# Nanobody variants against the glyoxalase-family protein MCEE

The target is MCEE (epi), a member of the glyoxalase/bleomycin resistance protein/dioxygenase family. Its site spans helices, strands and loops, and mixes hydrophobic side chains with acidic and basic ones.

Target sequence: MGAVDHVGIASESIESAMAFWEILGFVPLQTHVNDEQGVKIKMLESPGSPTRIELLEPLGPDTPVGRFISRRGAGIQQLAIRVENIEESIARLVESGVRMVDQRPANGTEGSRIAFVHPSSTGGVLVELVEHAD

Starting nanobody (VHH) sequence: EVQLVESGGGVVQPGGSLRLSCAASGFTLSDSDMSWVRQAPGKGPEWVSYILNNYYLLRYADSVKGRFTISRDNSKNTLYLQMNSLRPEDTALYYCAKPEFNPEDLNVDLSSQGTLVTVSS

Backbone model:
Amino acid sequence: MGAVDHVGIASESIESAMAFWEILGFVPLQTHVNDEQGVKIKMLESPGSPTRIELLEPLGPDTPVGRFISRRGAGIQQLAIRVENIEESIARLVESGVRMVDQRPANGTEGSRIAFVHPSSTGGVLVELVEHAD
Amino acid sequence: EVQLVESGGGVVQPGGSLRLSCAASGFTLSDSDMSWVRQAPGKGPEWVSYILNNYYLLRYADSVKGRFTISRDNSKNTLYLQMNSLRPEDTALYYCAKPEFNPEDLNVDLSSQGTLVTVSS
């Protein structure tokens, strides 16, 4: 069905969070800002790992990541699963009774398409399905 | 006992702004997913915006992206919809809801009665 694409980690500051990952050999990619969600995003990758680390810094306390930190503390906020056909994956999940946040794909970064699964169906994890543009 | 009460509707010119409020009683708003839904005259309901309370993930219908902002004040147990750059096609009865399952399928466990927003010159 899929592979782990990246792990999204909520942090109060990307700058302070990066030091640990850099020691482990992760290197930063370009920083993105998503104004709609009020979050600054820095993707980290390591040459030996197809799975990336996504650092998430809130642009303010009244934002998705800001509220997550306020309620749950800093930590893993989401887990992204790479799928080959996102419409097919959503349909399969819905047919199986899985609760979705997104019933249809939305645009992600770099031409990707995404859909979130509701945490009530995943044992409490916010799971993001991601289909890369290729 | 359990209810949602909205306010803030009214008449506004194109390009104007309104802020809708939805006060919850009988339950803690921060523990619930919440939606804003609208129904234009003579049309079926249309999902507008959604907030996933456990993760505060925000979602918007394409027709309102960049213009509308959903937010929440936990201390007042109140949900908000900030509507900017309003257009005549935004004219509708707006209500807040606690979705039953998936927010875009419009089945709800609870909804407010609605507040009319009229955008006309």

All structures and effects on binding described here are computed estimates, presumably reasonable but not measured. Residues are numbered sequentially along each chain, not by an antibody scheme.

The site includes a helical stretch (P64, R67, F68, R71, R72), a loop from R99 to R104, nearby F116, H118, P119 and L126, and the loop residues E36 and Q37. Each variant is built on and compared with the template, the best design so far, which is initially the starting nanobody.

(1) D31W and Y56I replace a binder aspartate that forms a salt bridge with target R71 and a tyrosine that lies against target P64 and R67. Predicted affinity is lower. The variant cannot be placed reliably on the target, so no new contacts can be read, and either mutation could be responsible.

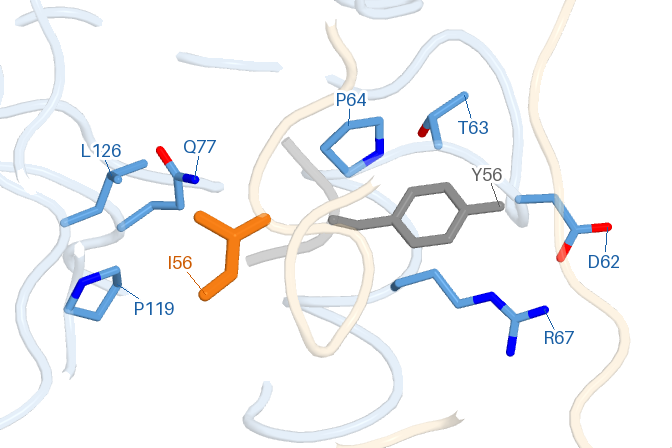
Y56I, with the old side chain in gray, the new one in orange, and target residues including P64 and R67 in blue. These views use one predicted model apiece and draw its polar contacts as dashes; the discussion ignores those that don't recur across predictions.

(2) D33Y is paired with L58F. Binder D33 forms a salt bridge with target R99 and a hydrogen bond to H118, while binder L58 touches target P64 and makes a backbone hydrogen bond to Q37. The variant ranks lower, and its binding mode is uncertain. Losing the charge pair and adding bulk are both plausible causes.

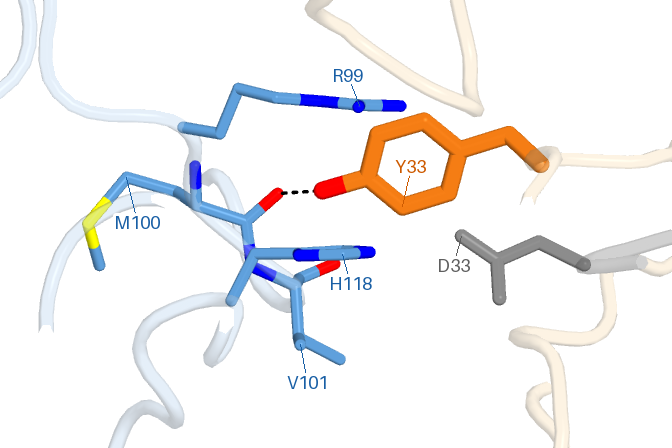
D33Y beside target R99, V101 and H118.

(3) F101R alters a binder residue that rests on target V98 and R99 and bonds to R99 through its backbone. Predicted affinity is essentially unchanged, and the template stays. Arginine keeps both R99 interactions and trades the V98 contact for a hydrogen bond to the target G97 backbone, suggesting that the ring is dispensable.

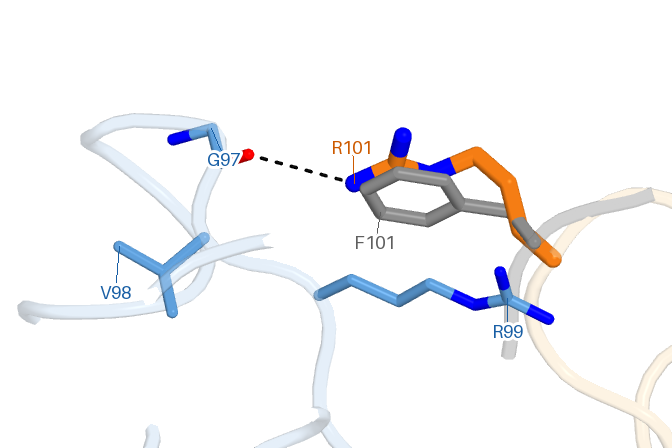
F101R beside target G97, V98 and R99.

(4) Y55R and L58I are introduced together. Binder Y55 sits against target F68, P119 and L126 and hydrogen-bonds to target R72 and the G124 backbone; binder L58 meets target Q37 and P64. The pair is expected to hurt binding. No dependable complex emerges to show why.

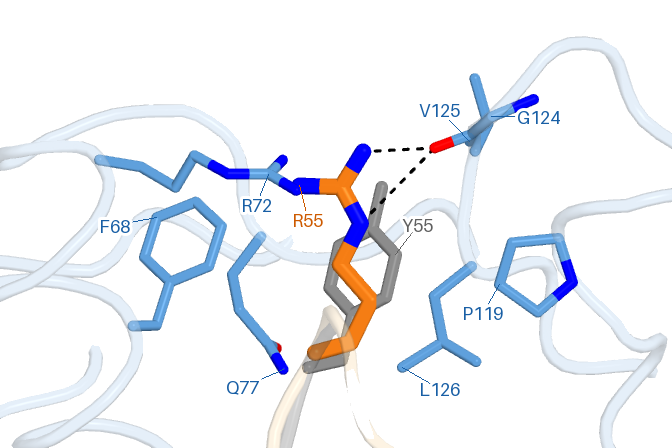
Y55R among target F68, R72, P119 and L126.

(5) Y56F removes a hydroxyl from the binder ring lying on target P64 and R67, while R59I replaces an arginine that contacts target F116 and pairs with D102. Predicted affinity decreases, and the placement is unresolved. The missing positive charge is a possible cause, although neither mutation is isolated.

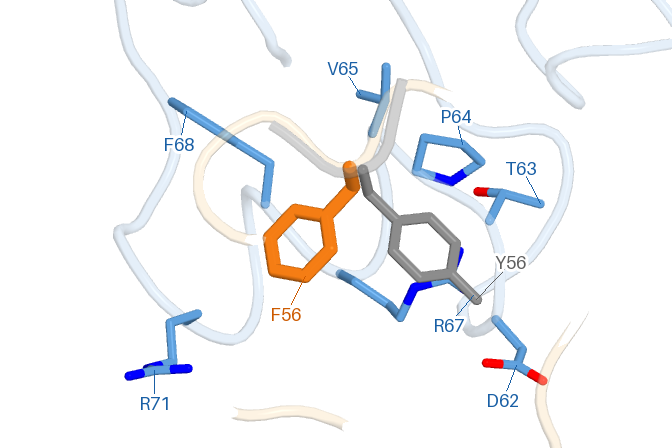
Y56F near target P64, R67 and F68.

(6) L57N puts an amide in place of the binder leucine that touches target F116. This variant ranks lower than the template. It yields no trustworthy geometry, but a polar group is probably a poor partner for the nonpolar ring.

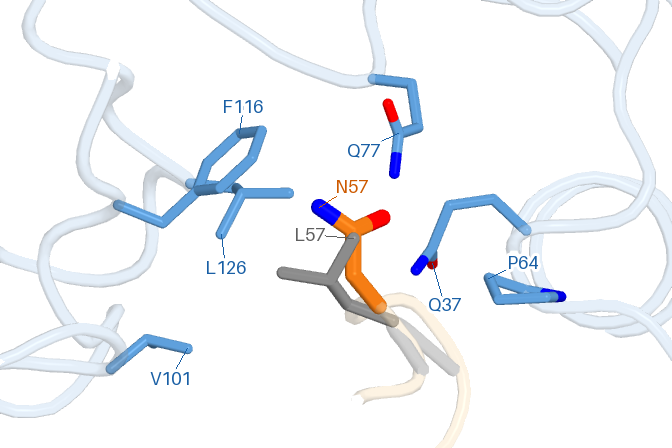
L57N near target V101, F116 and L126.

(7) Y55G and N102G remove two binder side chains. The tyrosine contacts target F68, R72, P119, G124 and L126, and the asparagine touches target M100 and Q103, hydrogen-bonding to the M100 backbone. Predicted affinity is far higher, and the variant becomes the template. The nanobody shifts: its G55 makes a backbone hydrogen bond to target R67, its G102 grazes target V101, and its L57 gains contact with V101. Binder Y56 loses its packing against target P64, as does binder R59 against D102 and F116. The glycines may allow a better overall fit, but their contributions cannot be separated.

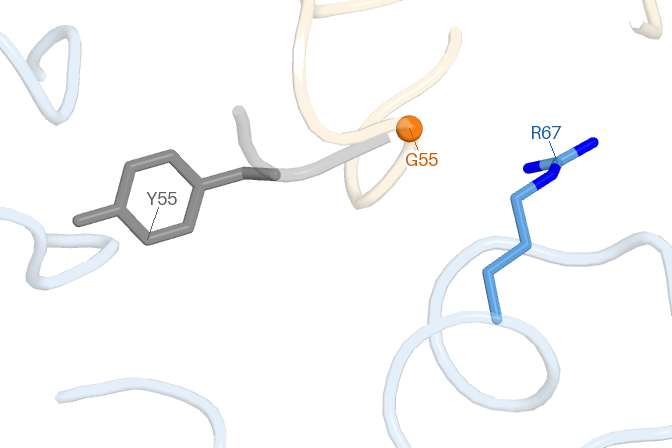
Y55G and target R67, with the old binder overlaid on the new pose.

(8) F101G and P103A shrink two binder residues. In this template, F101 offers only a backbone hydrogen bond to target R99, and P103 leans on target V101. Predicted affinity increases, and both mutations are carried forward. G101 retains the bond, while A103 forms a backbone-to-backbone hydrogen bond with target V101. Alanine has the backbone NH that proline lacks, which may explain the gain, though the glycine could also contribute.

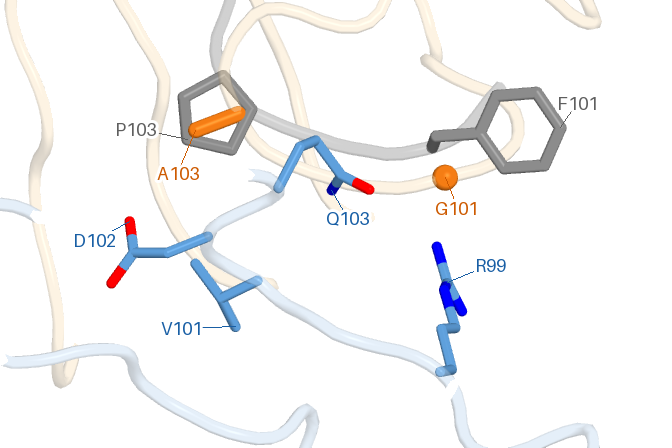
P103A and F101G along target R99, V101, D102 and Q103.

(9) G55Y and A103P restore two starting residues, at binder positions whose backbones bond to target R67 and V101, respectively. The variant ranks far lower. Tyrosine recovers its earlier contacts and proline touches V101, but both backbone bonds disappear, along with the contact between binder L57 and V101. Binder Y56 regains target P64, and binder R72 bonds to target R67 again. This resembles a return to the starting arrangement, whose extensive tyrosine contacts apparently do not offset the losses.

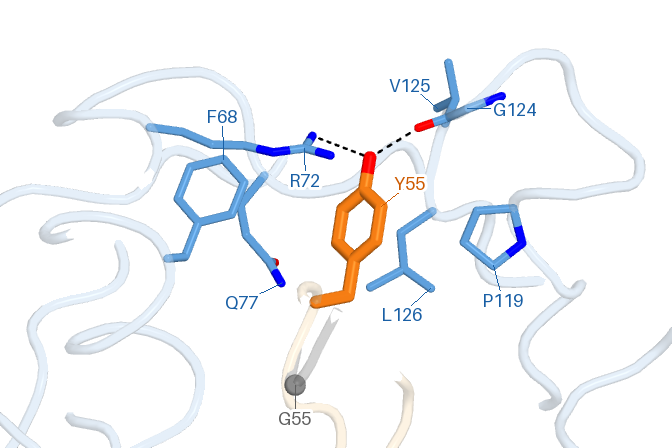
G55Y among target F68, R72, P119 and L126.

(10) Y56L replaces the binder ring now lying against target R67 and F68. Predicted affinity is lower. Leucine keeps F68 and reaches target L126 but gives up R67, so a broad aromatic side chain may cover this helix better.

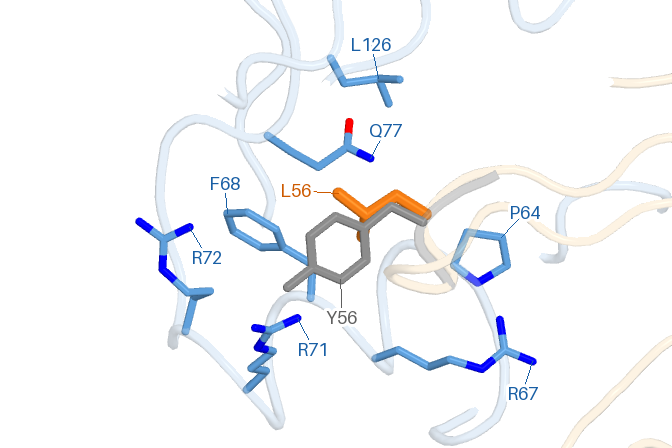
Y56L near target R67, F68 and L126.

(11) N54D adds a negative charge to a binder residue that only brushes target R71 and P119. The ranking is about level, and the mutation is not kept. Aspartate bonds to R71 through its backbone without forming a salt bridge, which may be why the charge brings no clear benefit.

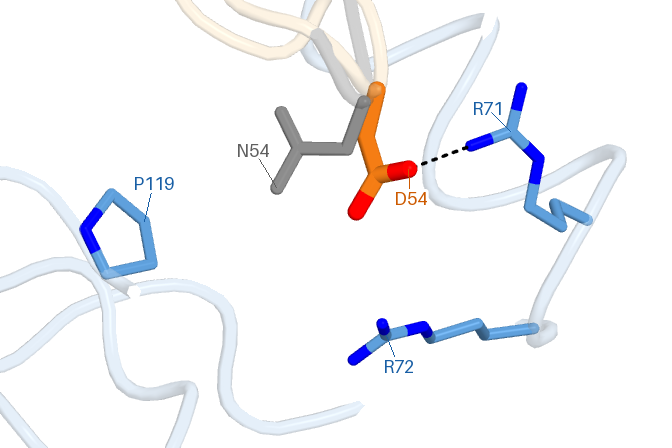
N54D beside target R71, R72 and P119.

(12) G55W places a large ring system on the binder glycine whose backbone bonds to target R67. The mutation is expected to hurt binding. Tryptophan contacts target F68, R72, P119 and L126, and binder P99 gains a backbone bond to target R99, but the R67 bond is lost. As with tyrosine, filling this space seems less favorable than the backbone approach that glycine permits.

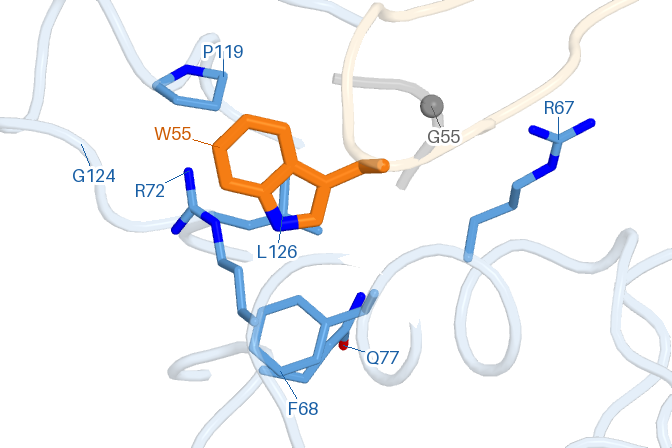
G55W among target R67, F68, R72, P119 and L126.

(13) R59H changes the binder arginine that forms salt bridges with target E36 and D102. Predicted affinity decreases. Histidine hydrogen-bonds to D102 and touches both it and target F116. Being shorter and mostly neutral, it probably cannot replace a charge that reaches both acids.

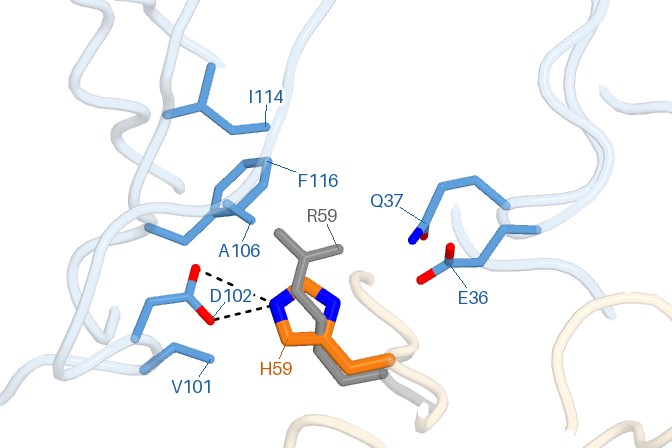
R59H near target E36, D102 and F116.

(14) A103L enlarges the binder residue paired with the backbone of target V101. The variant ranks lower. Leucine preserves that bond and adds packing against V101, but binder G101 loses its bond to target R99. The extra bulk may disturb the alignment of the two loops.

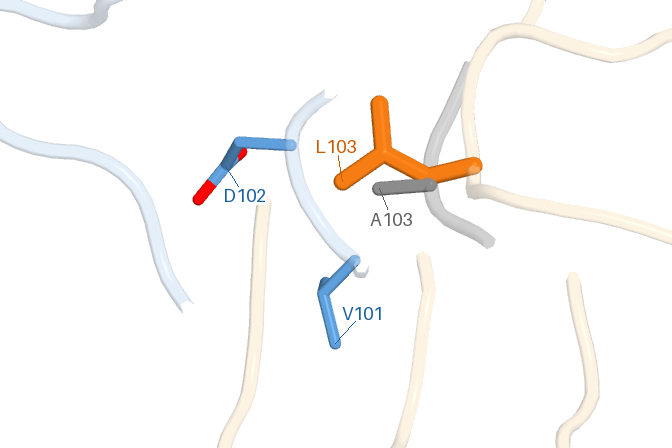
A103L beside target V101 and D102.

(15) L58V shortens the binder residue that touches target P64 and bonds through its backbone to Q37. Predicted affinity is higher, and this variant becomes the template. Valine keeps both interactions and also nestles against Q37, while binder Y56 gains a backbone hydrogen bond to target Q77. The smaller side chain may let this segment settle closer. The earlier phenylalanine and isoleucine variants fit that reading, though each carries a second mutation.

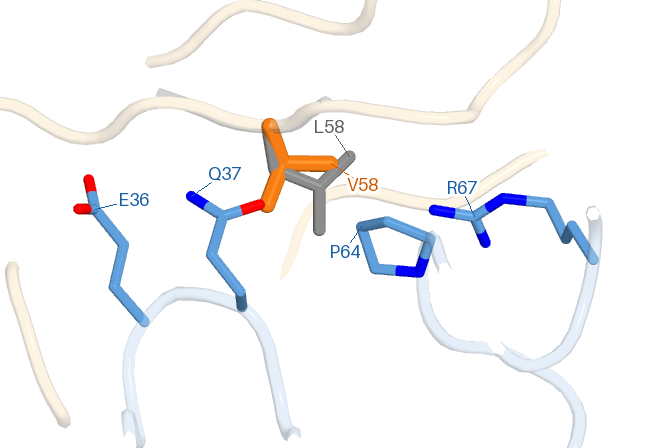
L58V near target E36, Q37 and P64.

Variant 15 is the best design overall. It carries Y55G, L58V, F101G, N102G and P103A, ranks far higher than the starting nanobody, and has a confidently predicted interface.

Final sequence: EVQLVESGGGVVQPGGSLRLSCAASGFTLSDSDMSWVRQAPGKGPEWVSYILNNGYLVRYADSVKGRFTISRDNSKNTLYLQMNSLRPEDTALYYCAKPEGGAEDLNVDLSSQGTLVTVSS

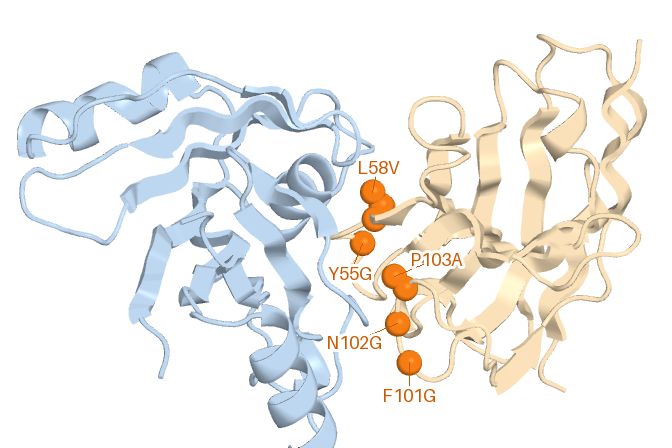
The final complex, with the target in pale blue, the binder in pale orange, and side chains that differ from the start as orange spheres.

Against this target, the predictions favor a binder that brings its backbone close to the surface. Glycine at binder position 55 bonds to target R67, and a compact valine at 58 suits target Q37 and P64. Along the target's R99 to V101 loop, the favored binder has glycines at 101 and 102 and alanine at 103, although neither glycine is tested alone.

Among larger side chains, the predictions favor tyrosine at 56 against target F68, hydrophobic leucine at 57 against V101 and F116, and arginine at 59 between E36 and D102. The modelled interface also pairs binder D33 with target R99 and H118, and binder E104 with target R104. Binder Y50, L52 and Y60 add packing but are never varied.

The changes to avoid, by these predictions, are bulky rings at 55, proline or leucine at 103, leucine at 56, a polar amide at 57, and loss of the positive charge at 59. Added side-chain contact is not expected to help where it displaces backbone hydrogen bonds.